# Nanobody mutations against a bacterial YcgL domain protein

The target, YcgL domain-containing protein IHBHHGIJ_01484: MKRICAVYRSSRTEGMYLYVDHQEDLSRVPEDLLKRFGQPQRSMTLVLNAERKLARADVNKVMAEIAEKGFYLQLPPQPESLNPRVVPEADY

The starting nanobody (VHH): EVQLVESGGGLVQPGRSLTLSCAASGFPVSNWLVGWYRQAPGKQRELVAAILQSVETYADSVKGRFTISRDNAKNSIYLQMNSLRPEDTALYYCAAVPPQEPEYYWGQGTQVTVSS

A model of the two together, with the target as the first chain:
Amino acid sequence: MKRICAVYRSSRTEGMYLYVDHQEDLSRVPEDLLKRFGQPQRSMTLVLNAERKLARADVNKVMAEIAEKGFYLQLPPQPESLNPRVVPEADY
Amino acid sequence: EVQLVESGGGLVQPGRSLTLSCAASGFPVSNWLVGWYRQAPGKQRELVAAILQSVETYADSVKGRFTISRDNAKNSIYLQMNSLRPEDTALYYCAAVPPQEPEYYWGQGTQVTVSS
């Protein structure tokens, strides 16, 4: 199964992306989300299939959400850990 | 000052329900990306659910069982957890991300334990 996908980067929130069907484009994205997302910045066009590996998403989930809702919203990445990366201060 | 304070965790039996609450201060929950993450012992923290404007996102493992919501008037975020399973046992964190920066703010967490 194969889908041509347009990917947009949020102009307002770094690390946030929208994946949409190339033909439908943004037409099924809620208007309030688009206002919050800012002017979408076209990032790339991807061909998705079950074997495609995406850095931050399961391709099957992305394809399923595009089919069901018309878009997949990728959230900004969370930090690797809740603890600071700074080595714990020795209490000296 | 941004603050997130979780409540509502506890010990529950499998199949039961629990509602988590997160009181937010220092920012409007309506304008920020807000959500719930969880961390079980020995595992990485994972997304449970998030809401931005009218859009909700759920982890596959909780879809259909958990519902995120927010109350803009009370500046609060909720997680309704139904059909709880032992694998839902974790420390649950409320999280928020500002509109202009990809910086996560976290609460201290509330423990949910699902056991017979």

The site spans several parts of the target. The binder's CDR2 loop meets target helix residues Asp32, Leu33 and Arg36, along with nearby nonpolar side chains. CDR3 reaches the target loop around Thr13, while CDR1, CDR3 and the framework share the target's proline-rich stretch beginning at Leu75.

All structures and outcomes here are computed, and none has been confirmed by experiment. Numbering is sequential along each chain and follows no antibody scheme. Each variant is made from, and compared with, the reference: the best design so far, initially the starting nanobody.

## 1. Q100D

Problem: What does Q100D do in CDR3?

Solution: It is predicted to be very harmful and is dropped. Binder Gln100 only grazes target Arg12, yet with aspartate the binder cannot be placed reliably. That slight contact does not explain the loss.

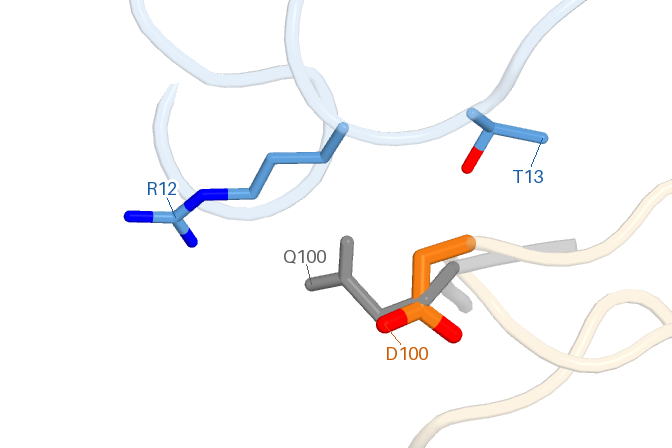
Q100D overlaid on the reference pose, with the old side chain gray, the new one orange, and target Arg12 and Thr13 blue. Throughout, dashed lines are the polar contacts of just the one model drawn; the text counts only contacts that most of the models share.

## 2. Q53A

Problem: How does Q53A, in CDR2, fare?

Solution: The calculation favors it, and it becomes the reference. Binder Gln53 lies against target Asp32, Leu33 and Arg36, whereas alanine touches only Asp32. The framework also leaves target Leu82, and binder Trp106 meets target Gln78. A smaller side chain may let CDR2 settle more comfortably against the helix.

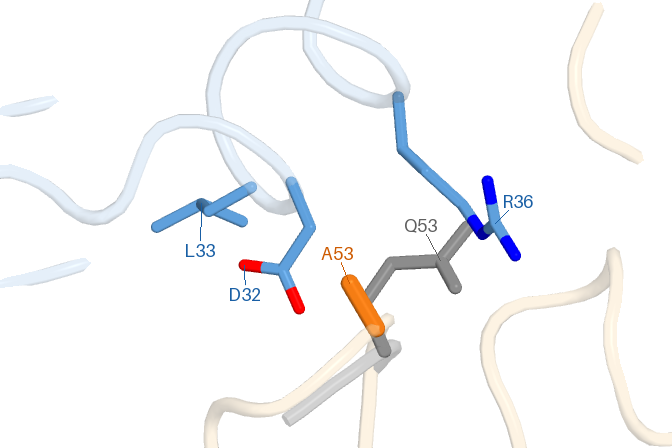
Q53A beside target Asp32, Leu33 and Arg36.

## 3. S54L

Problem: What follows from S54L in CDR2?

Solution: This mutation is strongly disfavored, so serine stays. Binder Ser54 hydrogen-bonds to target Asp32 through both backbone and side chain. Leucine yields no dependable pose, plausibly because it replaces a small hydrogen-bond donor with nonpolar bulk beside a charge.

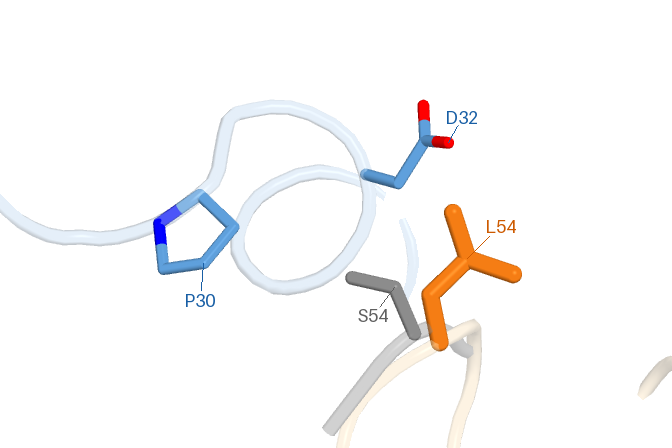
S54L with target Pro30 and Asp32.

## 4. N31T and Q100D

Problem: What happens when N31T in CDR1 accompanies Q100D in CDR3?

Solution: The pair is predicted to be helpful, and both mutations join the reference. Binder position 31 only brushes target Arg36 before and after, while Asp100 turns a marginal contact with target Arg12 into a salt bridge. That pairing may help, but Q100D alone fares badly in variant 1. Its effect may depend on Q53A or N31T, and neither new mutation can take sole credit.

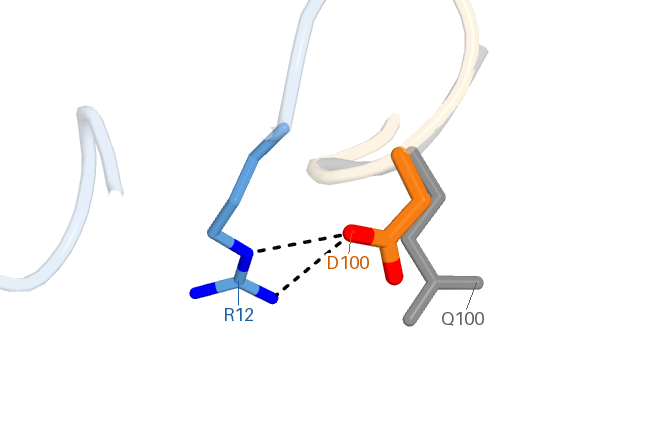
Q100D next to target Arg12.

## 5. S54Y

Problem: How does the calculation treat S54Y in CDR2?

Solution: It disfavors the mutation heavily, and the reference stands. Binder Tyr54 scarcely contacts target Asp32, and serine's hydrogen bonds are gone. Tyrosine also has a hydroxyl, but its ring probably holds that group too far out to substitute.

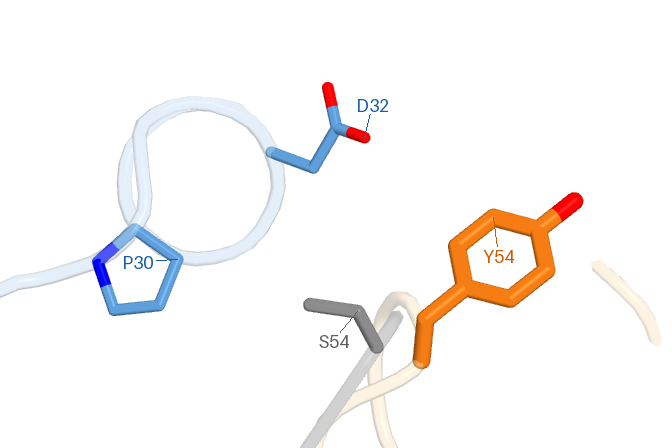
S54Y near target Pro30 and Asp32.

## 6. V97R

Problem: What is the effect of V97R, early in CDR3?

Solution: The predicted harm is large, so valine remains. Binder Val97 lightly touches target Thr13 and Pro76. Arginine hydrogen-bonds to the backbone of target Glu14 and rests on Pro76, but binder Leu47, Pro102 and Tyr104 lose their packing against target Leu75, Glu14 and Pro76, respectively. Although binder Thr57 picks up Leu75, the long side chain seems to disturb the wider fit.

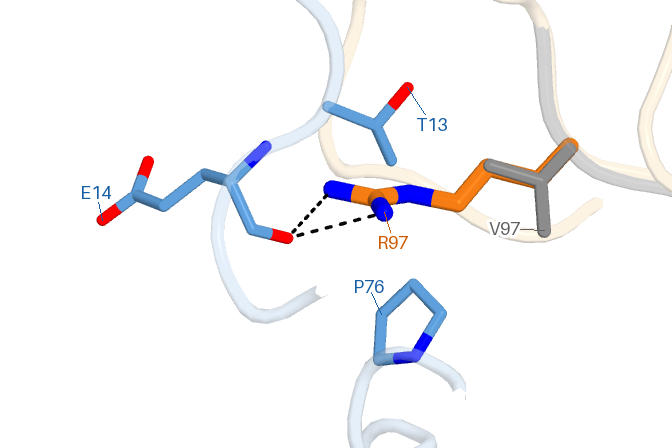
V97R with target Thr13, Glu14 and Pro76, the earlier binder superposed on the new pose.

## 7. P99E

Problem: Where does P99E, in CDR3, rank?

Solution: It is predicted to be harmless but offers no clear gain, and is not kept. Like proline, binder Glu99 makes a backbone hydrogen bond to target Thr13. It adds a salt bridge to target Arg12, plus packing and a backbone hydrogen bond to target Arg36. The cost of taking a charged group out of water may offset these additions.

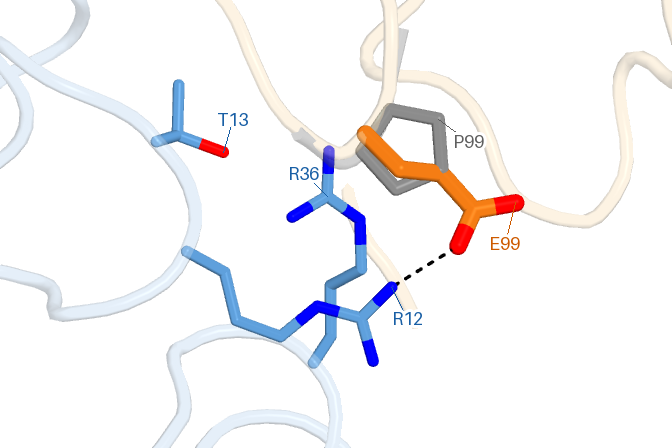
P99E among target Arg12, Thr13 and Arg36.

## 8. L33G

Problem: What comes of L33G in the binder's CDR1?

Solution: The variant is strongly disfavored and set aside. Binder Leu33 sits against target Leu75 and Pro76, and with glycine the complex becomes uncertain. Removing the side chain likely leaves a gap in this nonpolar patch and loosens the backbone.

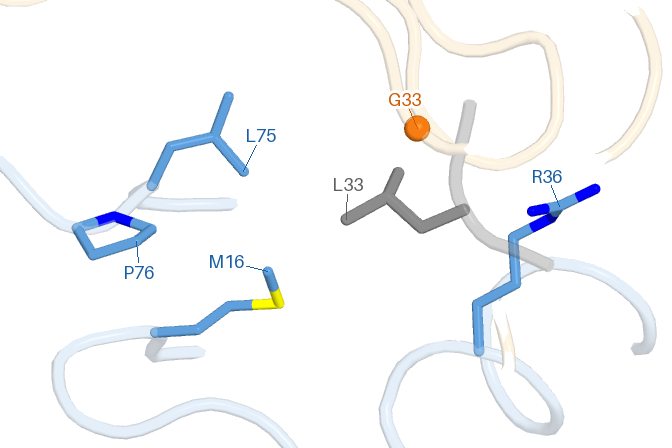
L33G with target Met16, Arg36, Leu75 and Pro76.

## 9. D100W

Problem: How does D100W, in CDR3, compare with the reference?

Solution: It is predicted to be very harmful, and aspartate stays. Tryptophan cannot reproduce the salt bridge from binder Asp100 to target Arg12, and no reliable pose emerges. Since uncharged glutamine is accommodated in earlier designs, bulk may matter as well as charge.

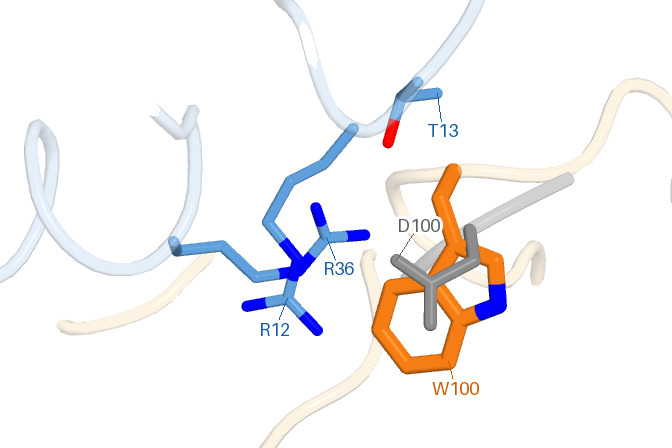
D100W overlaid on the reference pose, near target Arg12, Thr13 and Arg36.

## 10. Y58M

Problem: What does Y58M do in CDR2?

Solution: The calculation rates it about level with the reference, which is retained. Binder position 58 hydrogen-bonds to target Lys61 through its backbone with either residue, which may be why the side-chain swap matters little.

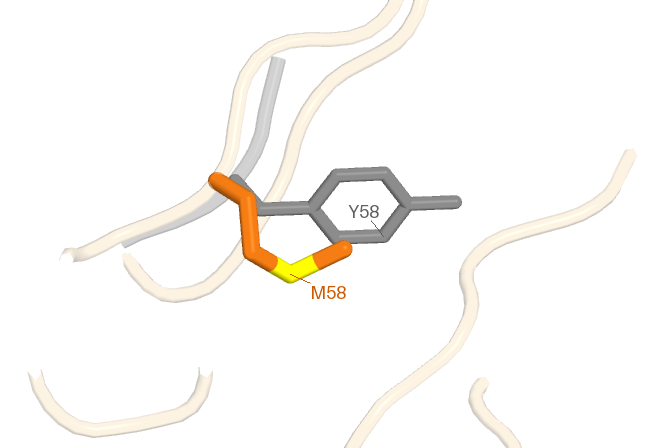
Y58M, with no target residue close enough to draw.

## 11. P99A and P102Q

Problem: How do P99A and P102Q fare together in CDR3?

Solution: The pair is disfavored, and neither is carried forward. Binder Ala99 loses the backbone hydrogen bond to target Thr13 and only skims target Arg12 and Arg36. Binder Gln102 keeps proline's contact with target Glu14. Replacing both prolines may make the loop too flexible, but their separate effects are unknown.

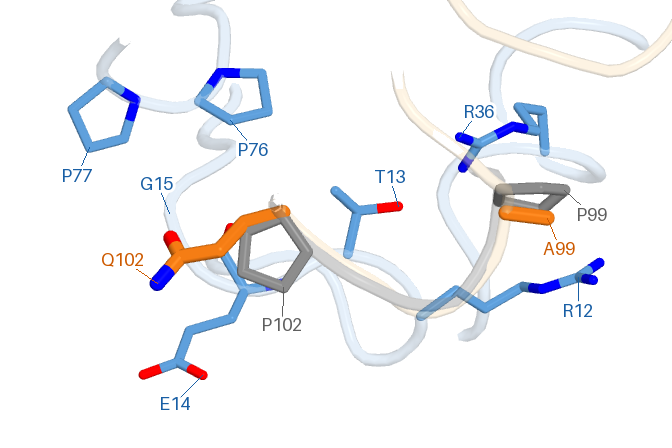
P99A and P102Q with target Arg12 to Gly15, Arg36, Pro76 and Pro77.

## 12. S54F and Y104V

Problem: What results from S54F in CDR2 with Y104V in CDR3?

Solution: Together they are predicted to be very harmful and are discarded. In the reference, binder Ser54 bonds to target Asp32, while binder Tyr104 lies along target Pro76 to Pro79 and hydrogen-bonds to the Pro76 backbone. The variant has no trustworthy pose. Losing either serine's hydroxyl or tyrosine's broad ring could be responsible.

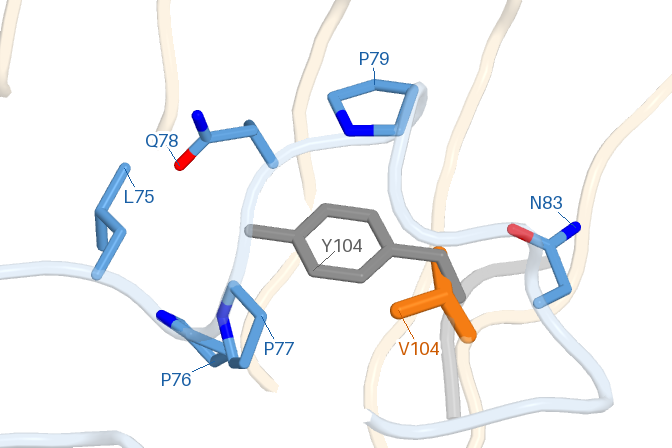
Y104V beside target Leu75 to Pro79 and Asn83.

## 13. V55K and Y58R

Problem: What happens with V55K and Y58R, both in CDR2?

Solution: The calculation strongly disfavors them, leaving the reference unchanged. Binder Val55 normally nestles among target Pro30, Leu33 and Phe71, and the binder Tyr58 backbone bonds to target Lys61. The variant's placement is unresolved. Lysine may put a charge in a nonpolar pocket, or arginine may repel Lys61, but neither cause is isolated.

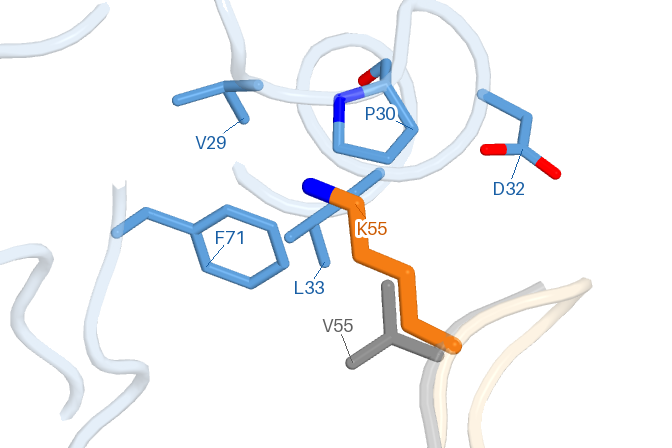
V55K overlaid on the reference pose, with target Val29, Pro30, Asp32, Leu33 and Phe71.

## 14. V55L

Problem: Where does V55L, in CDR2, rank?

Solution: It is disfavored by a wide margin, so valine stays. Binder Leu55 keeps target Phe71 and reaches Leu73, but gives up target Pro30 and Leu33. Both side chains are nonpolar, which suggests that the pocket also selects for size and shape.

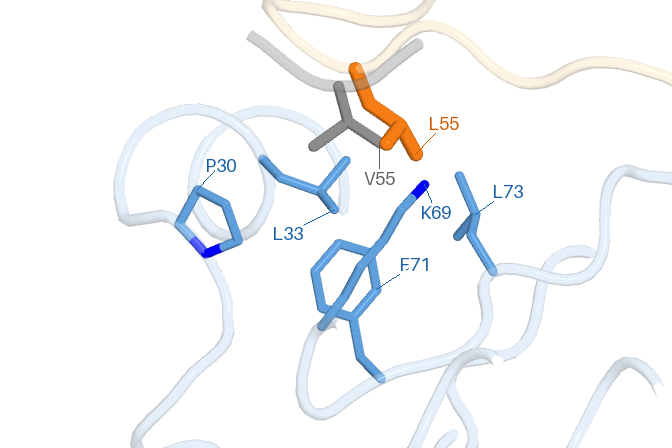
V55L among target Pro30, Leu33, Lys69, Phe71 and Leu73.

## 15. P99L

Problem: What is the effect of P99L in CDR3?

Solution: It is predicted to be very helpful and becomes the reference. Binder Leu99 preserves the backbone hydrogen bond to target Thr13 and adds packing against target Arg12 and Arg36. Binder Asp100 and Pro102 gain packing with target Arg12 and Thr13, respectively, and binder Lys63 forms a salt bridge with target Glu68. Leucine may cover the arginines' hydrocarbon stems without the desolvation cost that glutamate pays.

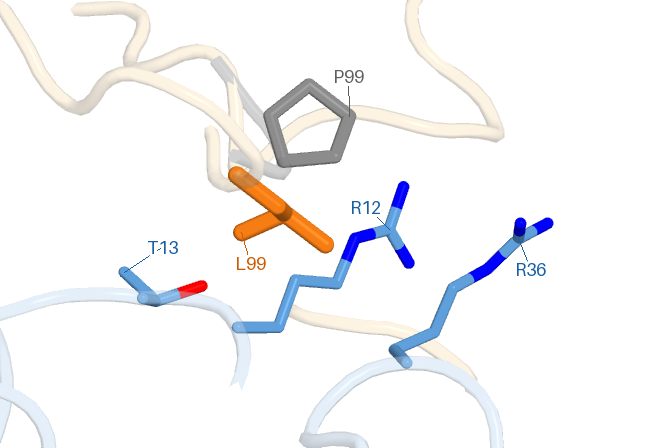
P99L with target Arg12, Thr13 and Arg36.

## 16. P102K

Problem: How does the calculation treat P102K in CDR3?

Solution: It strongly disfavors the mutation, which is dropped. Binder Pro102 rests on target Thr13 and Glu14, whereas lysine keeps only Glu14, adding a salt bridge to it. Binder Asp100 gains a backbone hydrogen bond to target Arg12, but binder Leu99 loses its bond to Thr13. The new charge pair apparently cannot make up for a shifted loop.

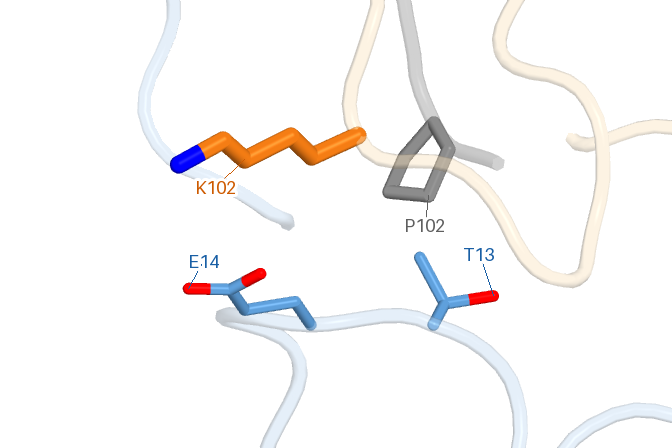
P102K beside target Thr13 and Glu14.

## 17. L52W and L99S

Problem: What follows from L52W in CDR2 with L99S in CDR3?

Solution: The predicted harm is large, and both leucines stay. In the reference, binder Leu52 fits against target Met16, Leu33 and Arg36, and binder Leu99 covers target Arg12 and Arg36. No convincing complex is modelled for the variant. Tryptophan may crowd its site, serine may supply too little packing, or both.

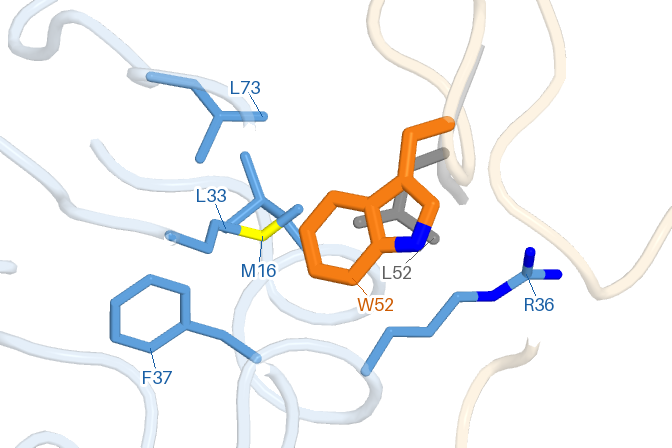
L52W with target Met16, Leu33, Arg36, Phe37 and Leu73.

## 18. P102L

Problem: How does P102L, in CDR3, fare?

Solution: It is predicted to be very harmful and is not adopted. Binder Leu102 trades target Thr13 and Glu14 for target Pro76, and binder Asp100 loses its packing against target Arg12. As with lysine, the result suggests that proline holds CDR3 in a shape suited to this target loop.

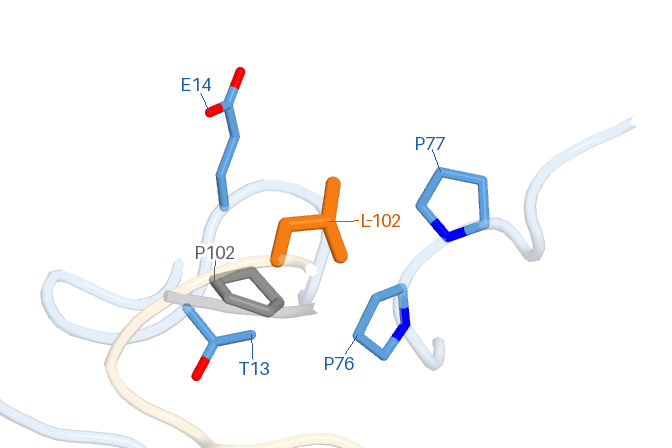
P102L near target Thr13, Glu14, Pro76 and Pro77.

## 19. A59D

Problem: What does A59D do in CDR2?

Solution: It is predicted to be harmless, with no real advantage, so the reference stands. Alanine and aspartate both make only glancing contact with target Lys61, and the added charge forms no salt bridge.

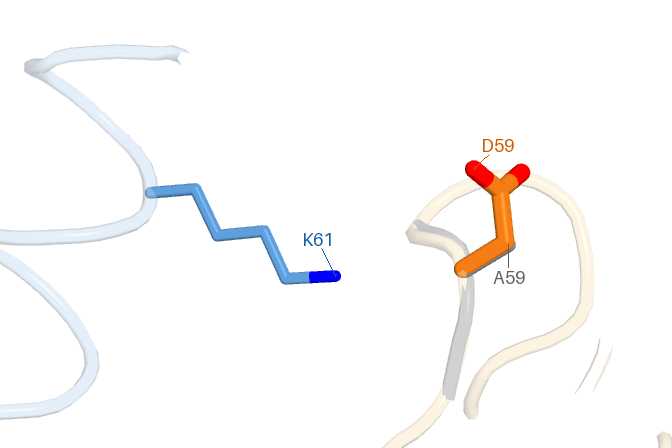
A59D next to target Lys61.

## The resulting design

Variant 15 is the best overall. It carries N31T, Q53A, P99L and Q100D, has a confidently modelled interface, and is strongly favored over the start.

Its sequence: EVQLVESGGGLVQPGRSLTLSCAASGFPVSTWLVGWYRQAPGKQRELVAAILASVETYADSVKGRFTISRDNAKNSIYLQMNSLRPEDTALYYCAAVPLDEPEYYWGQGTQVTVSS

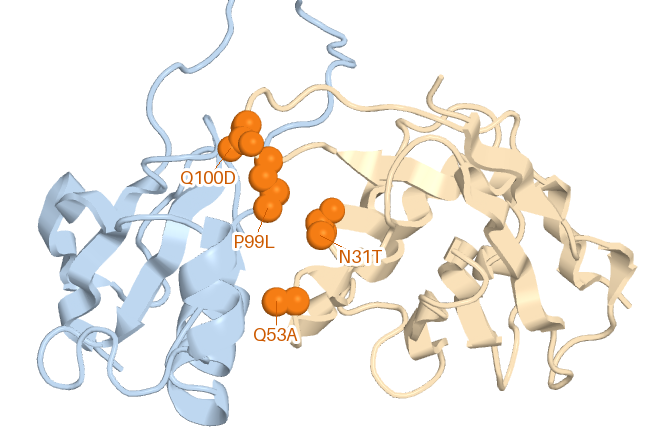
The final complex, with the target pale blue, the binder pale orange, and side chains that differ from the start as orange spheres.

## What this target wants from a binder

Around the target's Asp32 helix, the predictions favor a closely fitted CDR2. That means a small Ala53, Ser54 to hydrogen-bond with Asp32, and a compact Val55 in the pocket formed by target Pro30, Leu33 and Phe71. Binder Leu52 adds nonpolar packing, though it is never varied alone.

At target Arg12 to Glu14 and Arg36, they favor a CDR3 with nonpolar Leu99, rigid Pro102 and a modestly sized Val97. Binder Asp100 pairs with Arg12, but is favored only in designs that also carry Thr31 and Ala53.

Along target Leu75 to Pro79, the favored designs keep the binder's nonpolar Leu33 and aromatic Tyr104, although the latter is changed only in a pair. Framework Tyr37, Arg45, Leu47 and Trp106 complete that surface. Binder positions 58 and 59 tolerate the single mutations tried.

The predictions argue against bulk at binder positions 54, 55, 97 and 100, against stripping the side chain from 33, and against replacing Pro102. A new salt bridge or hydrogen bond is not enough to improve predicted binding when the surrounding fit suffers.